Target, a DUF6406 domain-containing protein from a Streptomyces species: MAFEEVRVNRGVVARARNGRIGGKGSTKATADRPARVQLALIPKDGDTREVVLGEGDTFELGGDTYQVAEIKHHSTWTVTLRLVQ

Starting design, a 66-residue minibinder: GNKTYKLTDEKGDSVMATYFPDDDEYIVSSMSKKGEMSEKEIKEMLKKAEKKYGVKFHRIHFMENN

Predicted starting complex, target first:
């Protein structure tokens, strides 16, 4: 229950159970295009890798699978990632 | 995950194009150890990536880092 979501803010590195996730950049939603985020995936072992994701997309970090649950833009941006397995 | 195409140069700078099929578009992102790459530098590396992977990037949008 407690670690089912990871929230990542712009320019911040958040702790996940099998690594860390950094907020690198975003594109805002428009009428024709949904929002996307650029994340740095920092495993405990291995090299940092970069992904660009939209809402509903999944990725793996340290054997865990996460899904992008929500991308919010205000004066800055935040992404909510839900552990799915 | 979405199809991605990445090129890293000898300085460790990298450019990545990520394809979003629902919108038929590419989002381009970059990473540099010394700060941000210029748009010109990014476009040059994208051309090299097109050649390396045999793909043409269309409907390109650049990632904002702020």
């Amino acid at each position: 229950m407690a670690f089912e979501e990871v929230r990542v803010n712009r320019g911040v590195v958040a702790r996940a159970r099998n690594g860390r996730i950094g907020g690198k950049g975003s594109t805002k939603a428009t009428a024709d295009r949904p929002a996307r985020v650029q994340l740095a995936l920092i495993p405990k072992d291995g090299d940092t890798r970069e992904v660009v994701l939209g809402e509903g997309d999944t990725f793996e970090l340290g054997g865990d699978t996460y899904q992008v649950a929500e991308i919010k833009h205000h004066s800055t941006w935040t992404v909510t990632l839900r552990l799915v397995q | 995950g979405n199809k991605t195409y990445k090129l890293t140069d000898e300085k460790g700078d990298s450019v990545m194009a990520t394809y979003f099929p629902d919108d038929d578009e590419y989002i381009v992102s970059s990473m540099s150890k010394k700060g941000e790459m210029s748009e010109k530098e990014i476009k040059e590396m994208l051309k090299k990536a097109e050649k390396k992977y045999g793909v043409k990037f269309h409907r390109i949008h650049f990632m904002e880092n702020n």

The site lies mainly on target strands, taking in G25 to T27, R36 to Q38 and E50 to L53, with R33 and P34 in an adjoining loop. The binder meets this mix of nonpolar and charged surface with its own strands and neighboring loops. All structures and binding outcomes described here are computed, and none has been measured in an assay. Each variant is compared with its parent, the best design up to that point, and replaces it only if predicted to be better.

The first variant changes F to K at position 20 and F to L at position 62. In the parent, F20 rests against target R36, V52 and L53, while F62 only grazes target T27. The pair is predicted to be deleterious, and no reliable binding mode emerges. Replacing an aromatic ring with a positive charge beside target R36 is a plausible cause, although the two mutations cannot be separated.

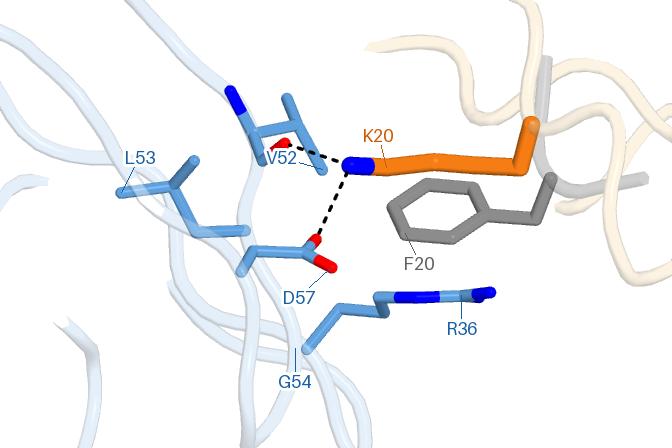
F to K at position 20, with the old side chain in gray, the new one in orange and target R36, V52, L53, G54 and D57 in blue. The close-ups each come from a single predicted structure, whose polar contacts are dashed; the text follows the consensus of the predictions, so the two can differ.

M to S at position 63 alters a binder loop residue that lies across target G25, S26, T27, V37, Q38 and V52. The variant is predicted to bind more weakly. Its placement on the target is uncertain, perhaps because the small, polar serine leaves this patch uncovered.

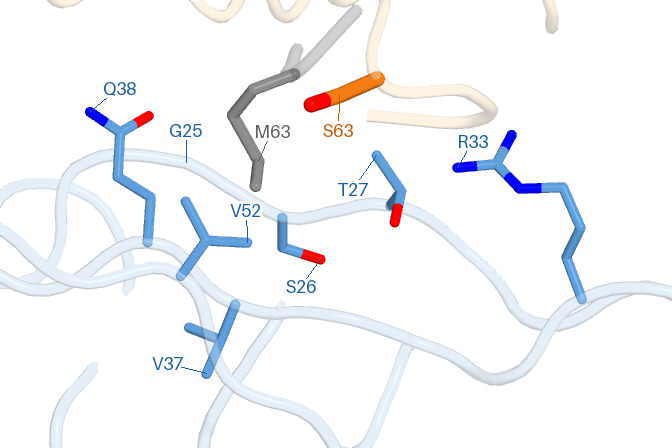
M to S at position 63, near target G25 to T27, V37, Q38 and V52.

Two strand mutations come together, M to F at position 16 and S to H at position 29. The methionine contacts target E50 and V51, and the serine contacts target Q38. The predicted effect is negative, with no well-defined complex. Both replacements introduce rigid rings, and either could crowd the interface.

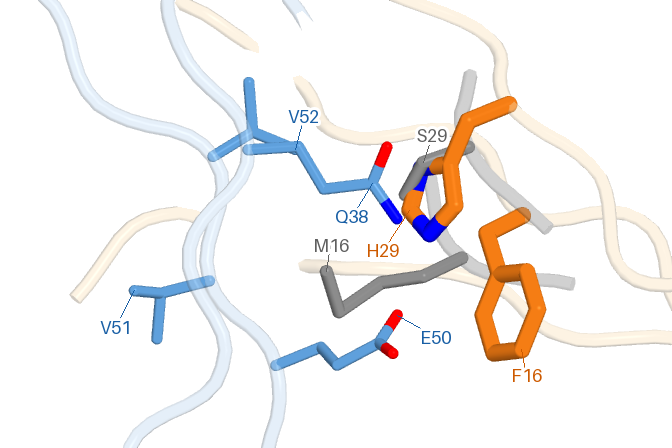
M to F at position 16 and S to H at position 29, with target Q38, E50, V51 and V52.

The binder's third strand receives I to K at position 27 and S to K at position 30. The isoleucine sits against target V52, whereas the serine only brushes target Q38 and E50. This combination is expected to reduce affinity. The bound arrangement is unresolved, but a charge in place of the nonpolar contact with the valine may contribute.

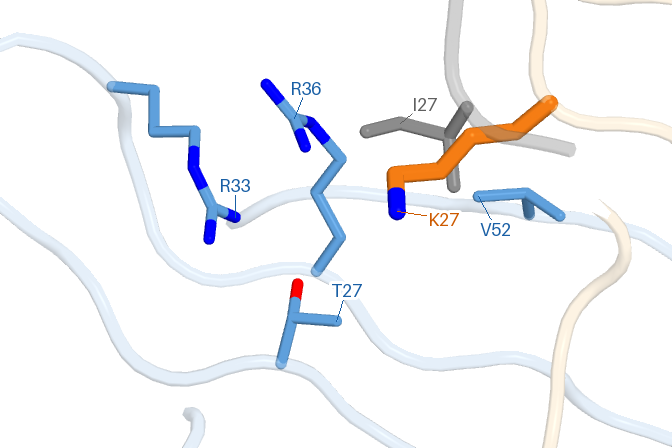
I to K at position 27, with target T27, R33, R36 and V52.

N to V at position 2 is paired with M to L at position 63. The asparagine hydrogen bonds to target D57, and the methionine covers the patch around target S26 and Q38. The pair is predicted to weaken binding and gives no dependable complex. Valine's side chain cannot hydrogen bond and leucine differs in shape from methionine, so either could be responsible.

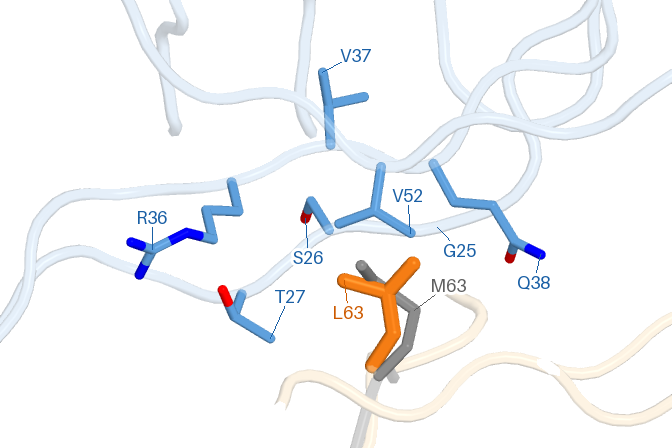
M to L at position 63, beside target G25 to T27, R36 to Q38 and V52.

Another variant carries G to M at position 1 and E to D at position 64. The glycine has no consistent target contact, and the glutamate forms a backbone-to-backbone hydrogen bond with target S26. The change is predicted to be neutral and is not kept. Binder D64 preserves the bond, as might be expected of a main-chain interaction, while binder M1 skims target T58 and binder D23 gains contact with target P34.

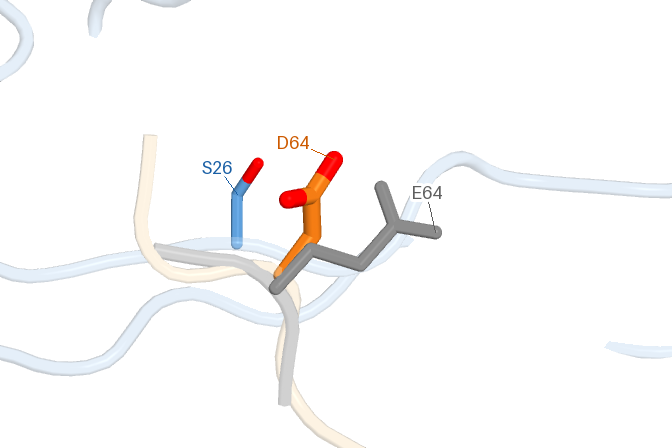
E to D at position 64, with target S26.

I to W at position 27 enlarges the strand residue facing target V52. Binding is predicted to weaken, and the binder no longer has a clear placement. The indole ring is probably too bulky for the space that isoleucine occupies.

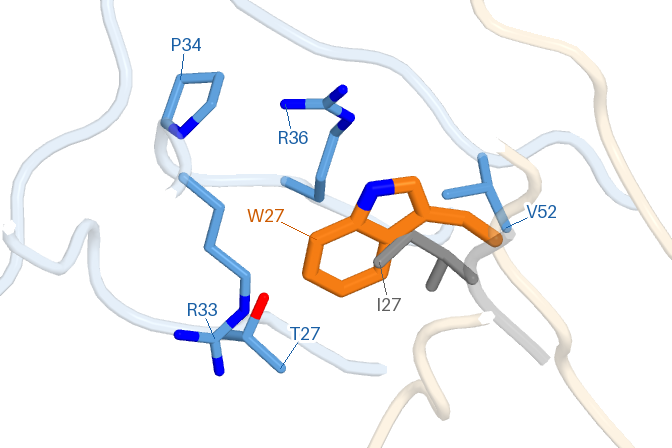
I to W at position 27, among target T27, R33, P34, R36 and V52.

N to V at position 2 now appears alone, replacing the loop residue that hydrogen bonds to target D57. The mutation is predicted to be deleterious, again without a reliable complex. This suggests that the polar contact matters, and it means that the earlier paired result need not reflect leucine at binder position 63.

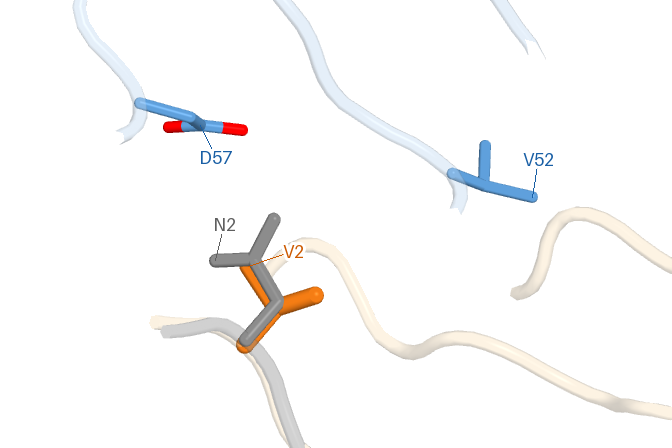
N to V at position 2, with target V52 and D57.

S to A at position 29 accompanies M to I at position 63. Both original residues touch target Q38, and the methionine also reaches target G25 to T27, V37 and V52. The variant is predicted to bind more tightly and becomes the parent. Both new residues contact target Q38, and the isoleucine still covers target G25 to T27 but not V37 or V52. A less flexible branched chain may fit this patch well, and alanine may spare the cost of burying a hydroxyl, but neither can be credited alone.

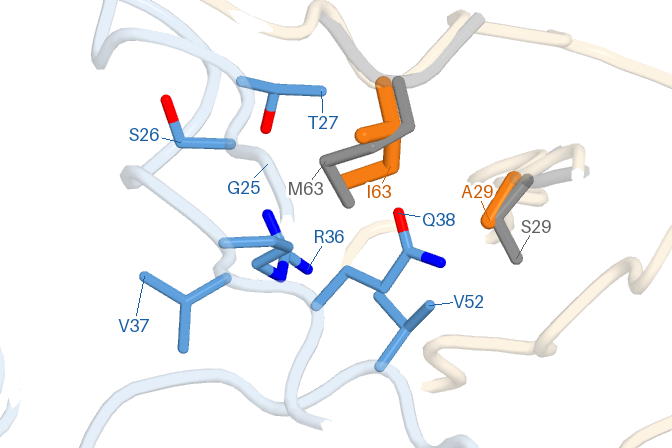
S to A at position 29 and M to I at position 63, with target G25 to T27, R36 to Q38 and V52.

In this parent, I to W at position 63 replaces the side chain lying on target G25, S26, T27 and Q38. The predicted effect is strongly negative. No convincing binding mode remains, possibly because tryptophan holds the binder away from the target strand that its position 64 backbone bonds to.

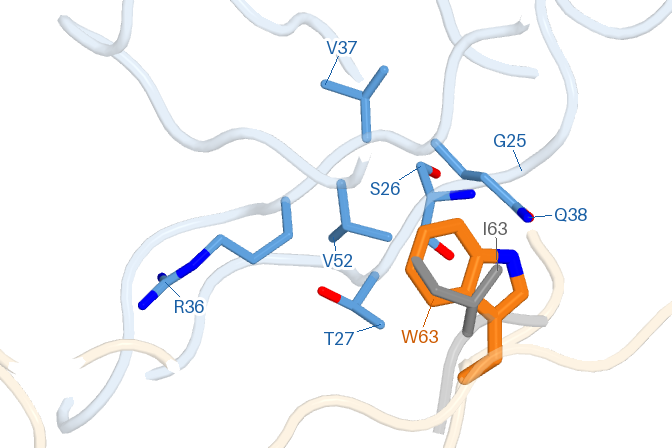
I to W at position 63, near target G25 to T27, R36 to Q38 and V52.

N to K at position 65 changes a binder loop residue in marginal contact with target K24, G25 and Q38. It is expected to enhance affinity and is carried forward. Lysine makes the same faint contacts, so these do not explain the gain.

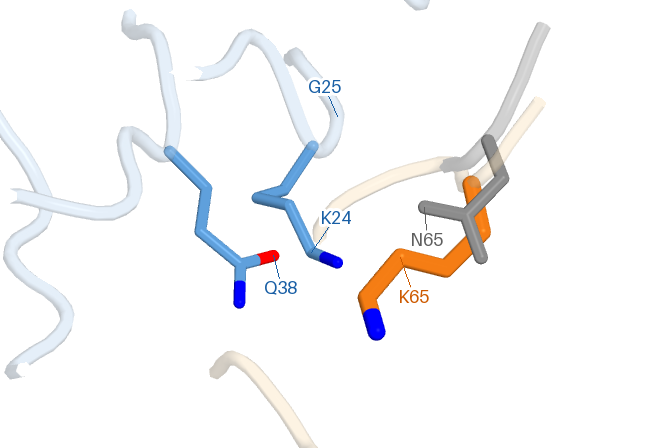
N to K at position 65, with target K24, G25 and Q38.

F to Q at position 57 is combined with H to R at position 61. The phenylalanine, in a loop, makes no lasting target contact, and the histidine, on the fourth strand, leans on target R33. Together the mutations are predicted to weaken binding greatly. The glutamine also lacks steady contact. The arginine keeps touching target R33 and hydrogen bonds to the backbone of target K28 and P34, but brings its charge close to target R33 and R36. Binder R59 also nears target R33. Repulsion may outweigh these bonds and a new salt bridge from binder E25 to target R33, though losing the phenylalanine could also disturb the fold.

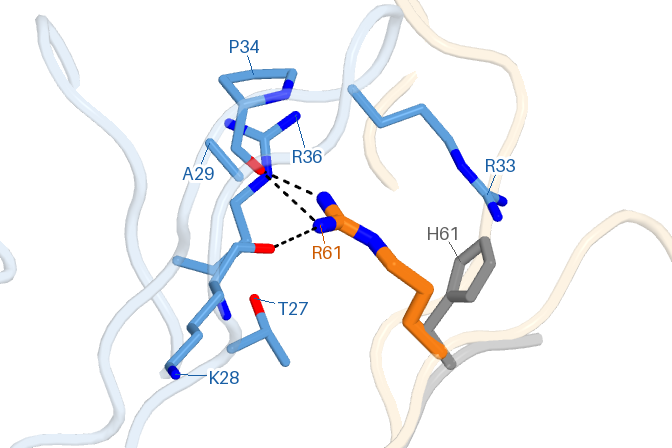
H to R at position 61, with target K28, R33, P34 and R36.

M to H at position 16 alters the strand residue resting on target E50 and V51. The variant is predicted to bind much more weakly. Histidine hardly reaches target E50 and loses V51, although binder E25 gains a salt bridge with target R33. Methionine's flexible, nonpolar reach appears important here.

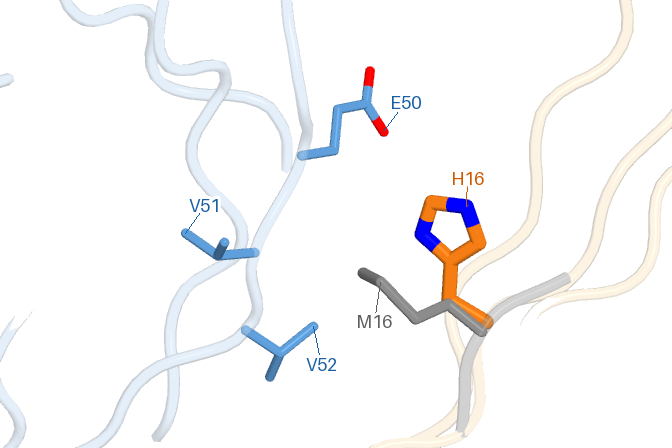
M to H at position 16, facing target E50, V51 and V52.

M to I at position 16 comes with N to I at position 66. The methionine lies on target E50 and V51, and the terminal asparagine touches target R10. The pair is predicted to be highly deleterious. Binder I16 retains target E50 but not V51, and binder I66 makes a backbone hydrogen bond to target R10. Shorter reach at position 16, the loss of the terminal side-chain amide, or both may be responsible.

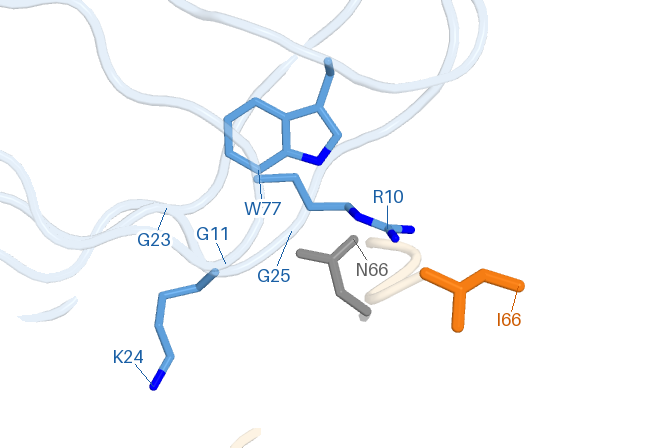
N to I at position 66, with target R10, G11, G23 to G25 and W77.

D to F at position 23 replaces a binder loop residue that forms a salt bridge with target R36. The mutation is predicted to be beneficial and passes into the parent. The ring lies against target R33 and P34. Proline and the aliphatic stem of arginine both suit an aromatic partner, and this packing may be worth more than the salt bridge, particularly as binder E25 still pairs with target R36.

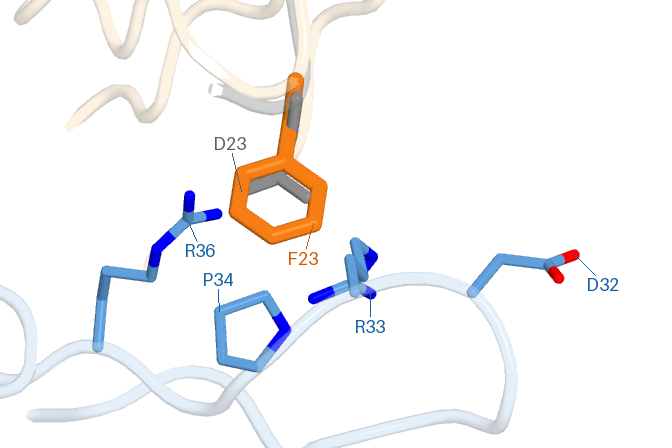
D to F at position 23, beside target D32, R33, P34 and R36.

The next variant has I to A at position 63 and K to E at position 65. In the current parent, the isoleucine covers target G25, S26 and Q38, and the lysine hydrogen bonds to target Q38. The mutations are expected to reduce affinity sharply, and the complex cannot be modelled with confidence. Lost packing and charge reversal are both plausible causes.

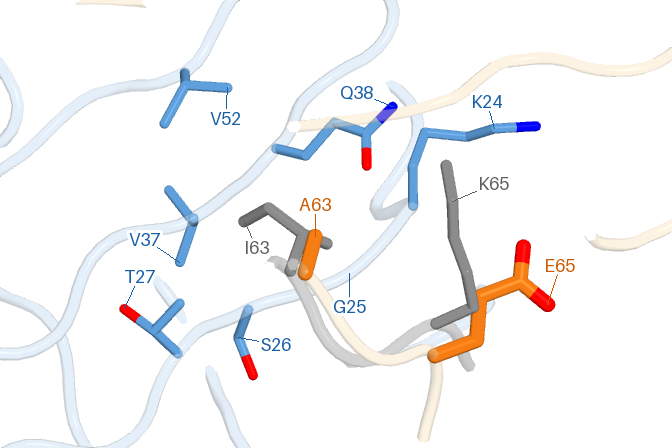
I to A at position 63 and K to E at position 65, laid onto the parent's pose, with target K24 to T27, V37, Q38 and V52.

F to V at position 23 is joined by I to T at position 27. The phenylalanine contacts target R33 and P34, and the isoleucine contacts target R36 and V52. The predicted effect is negative. Valine only skims target D32, R33, P34 and R36, while threonine keeps its predecessor's partners. The salt bridge to target R36 shifts from binder E25 to D22. Reduced nonpolar coverage at either position could account for the result.

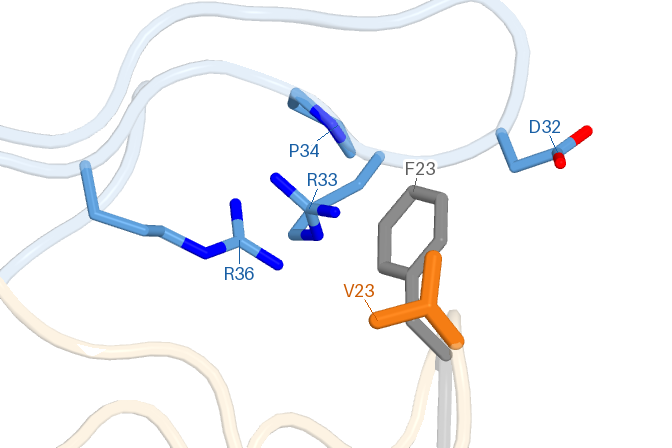
F to V at position 23, with target D32, R33, P34 and R36.

H to Y at position 61 exchanges the ring that rests on target R33. Predicted binding is essentially unchanged, and the parent is retained. Tyrosine keeps this contact, suggesting that either ring serves, although binder F23 loses target R33, binder K65 loses its hydrogen bond to target Q38, and binder N66 loses target G11.

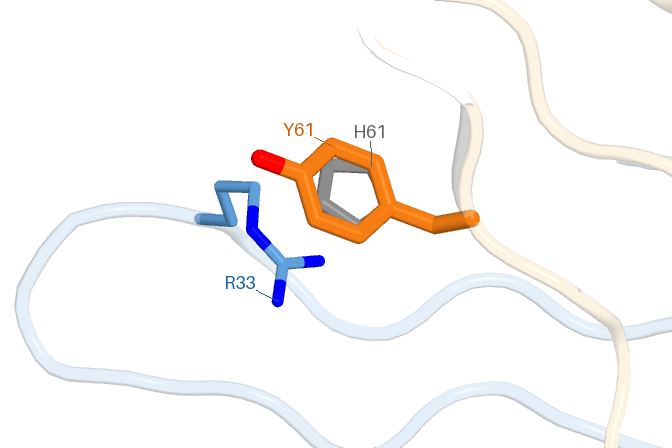
H to Y at position 61, with target R33.

The best design overall carries D to F at position 23, S to A at position 29, M to I at position 63 and N to K at position 65. It is predicted to bind far more tightly than the starting design, through a confidently modelled interface.

Final sequence: GNKTYKLTDEKGDSVMATYFPDFDEYIVASMSKKGEMSEKEIKEMLKKAEKKYGVKFHRIHFIEKN

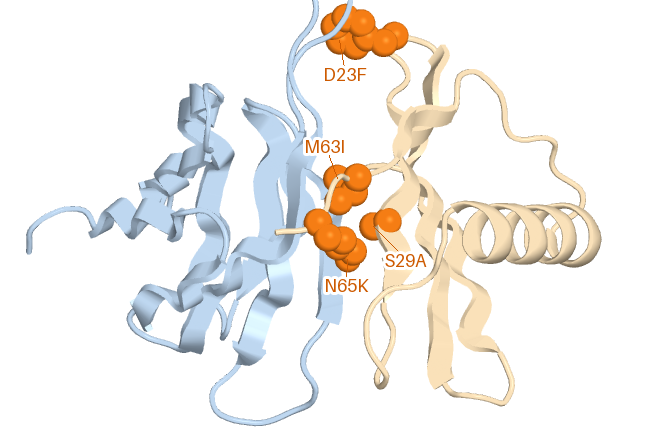
The final complex, with the target in pale blue, the binder in pale orange and side chains that differ from the start as orange spheres.

For this target, the predictions favor a nonpolar center of well-matched size: methionine at binder position 16 against target E50 and V51, isoleucine at 27 against target R36 and V52, and isoleucine at 63 over target G25, S26 and Q38, together with a small residue at 29. They also favor rings beside the target's arginines, with phenylalanine at binder positions 20 and 23 and histidine or tyrosine at 61. Around these, the preferred design keeps polar links from binder N2 to target D57, from binder E25 to target R36 and from binder K65 to target Q38, while the backbone at binder positions 64 and 66 pairs with target S26 and K24.

The predictions disfavor tryptophan at binder position 27 or 63, serine at 63, histidine at 16 and valine at 2. They also argue against positive charge near target R33 and R36, although that evidence comes only from paired mutations.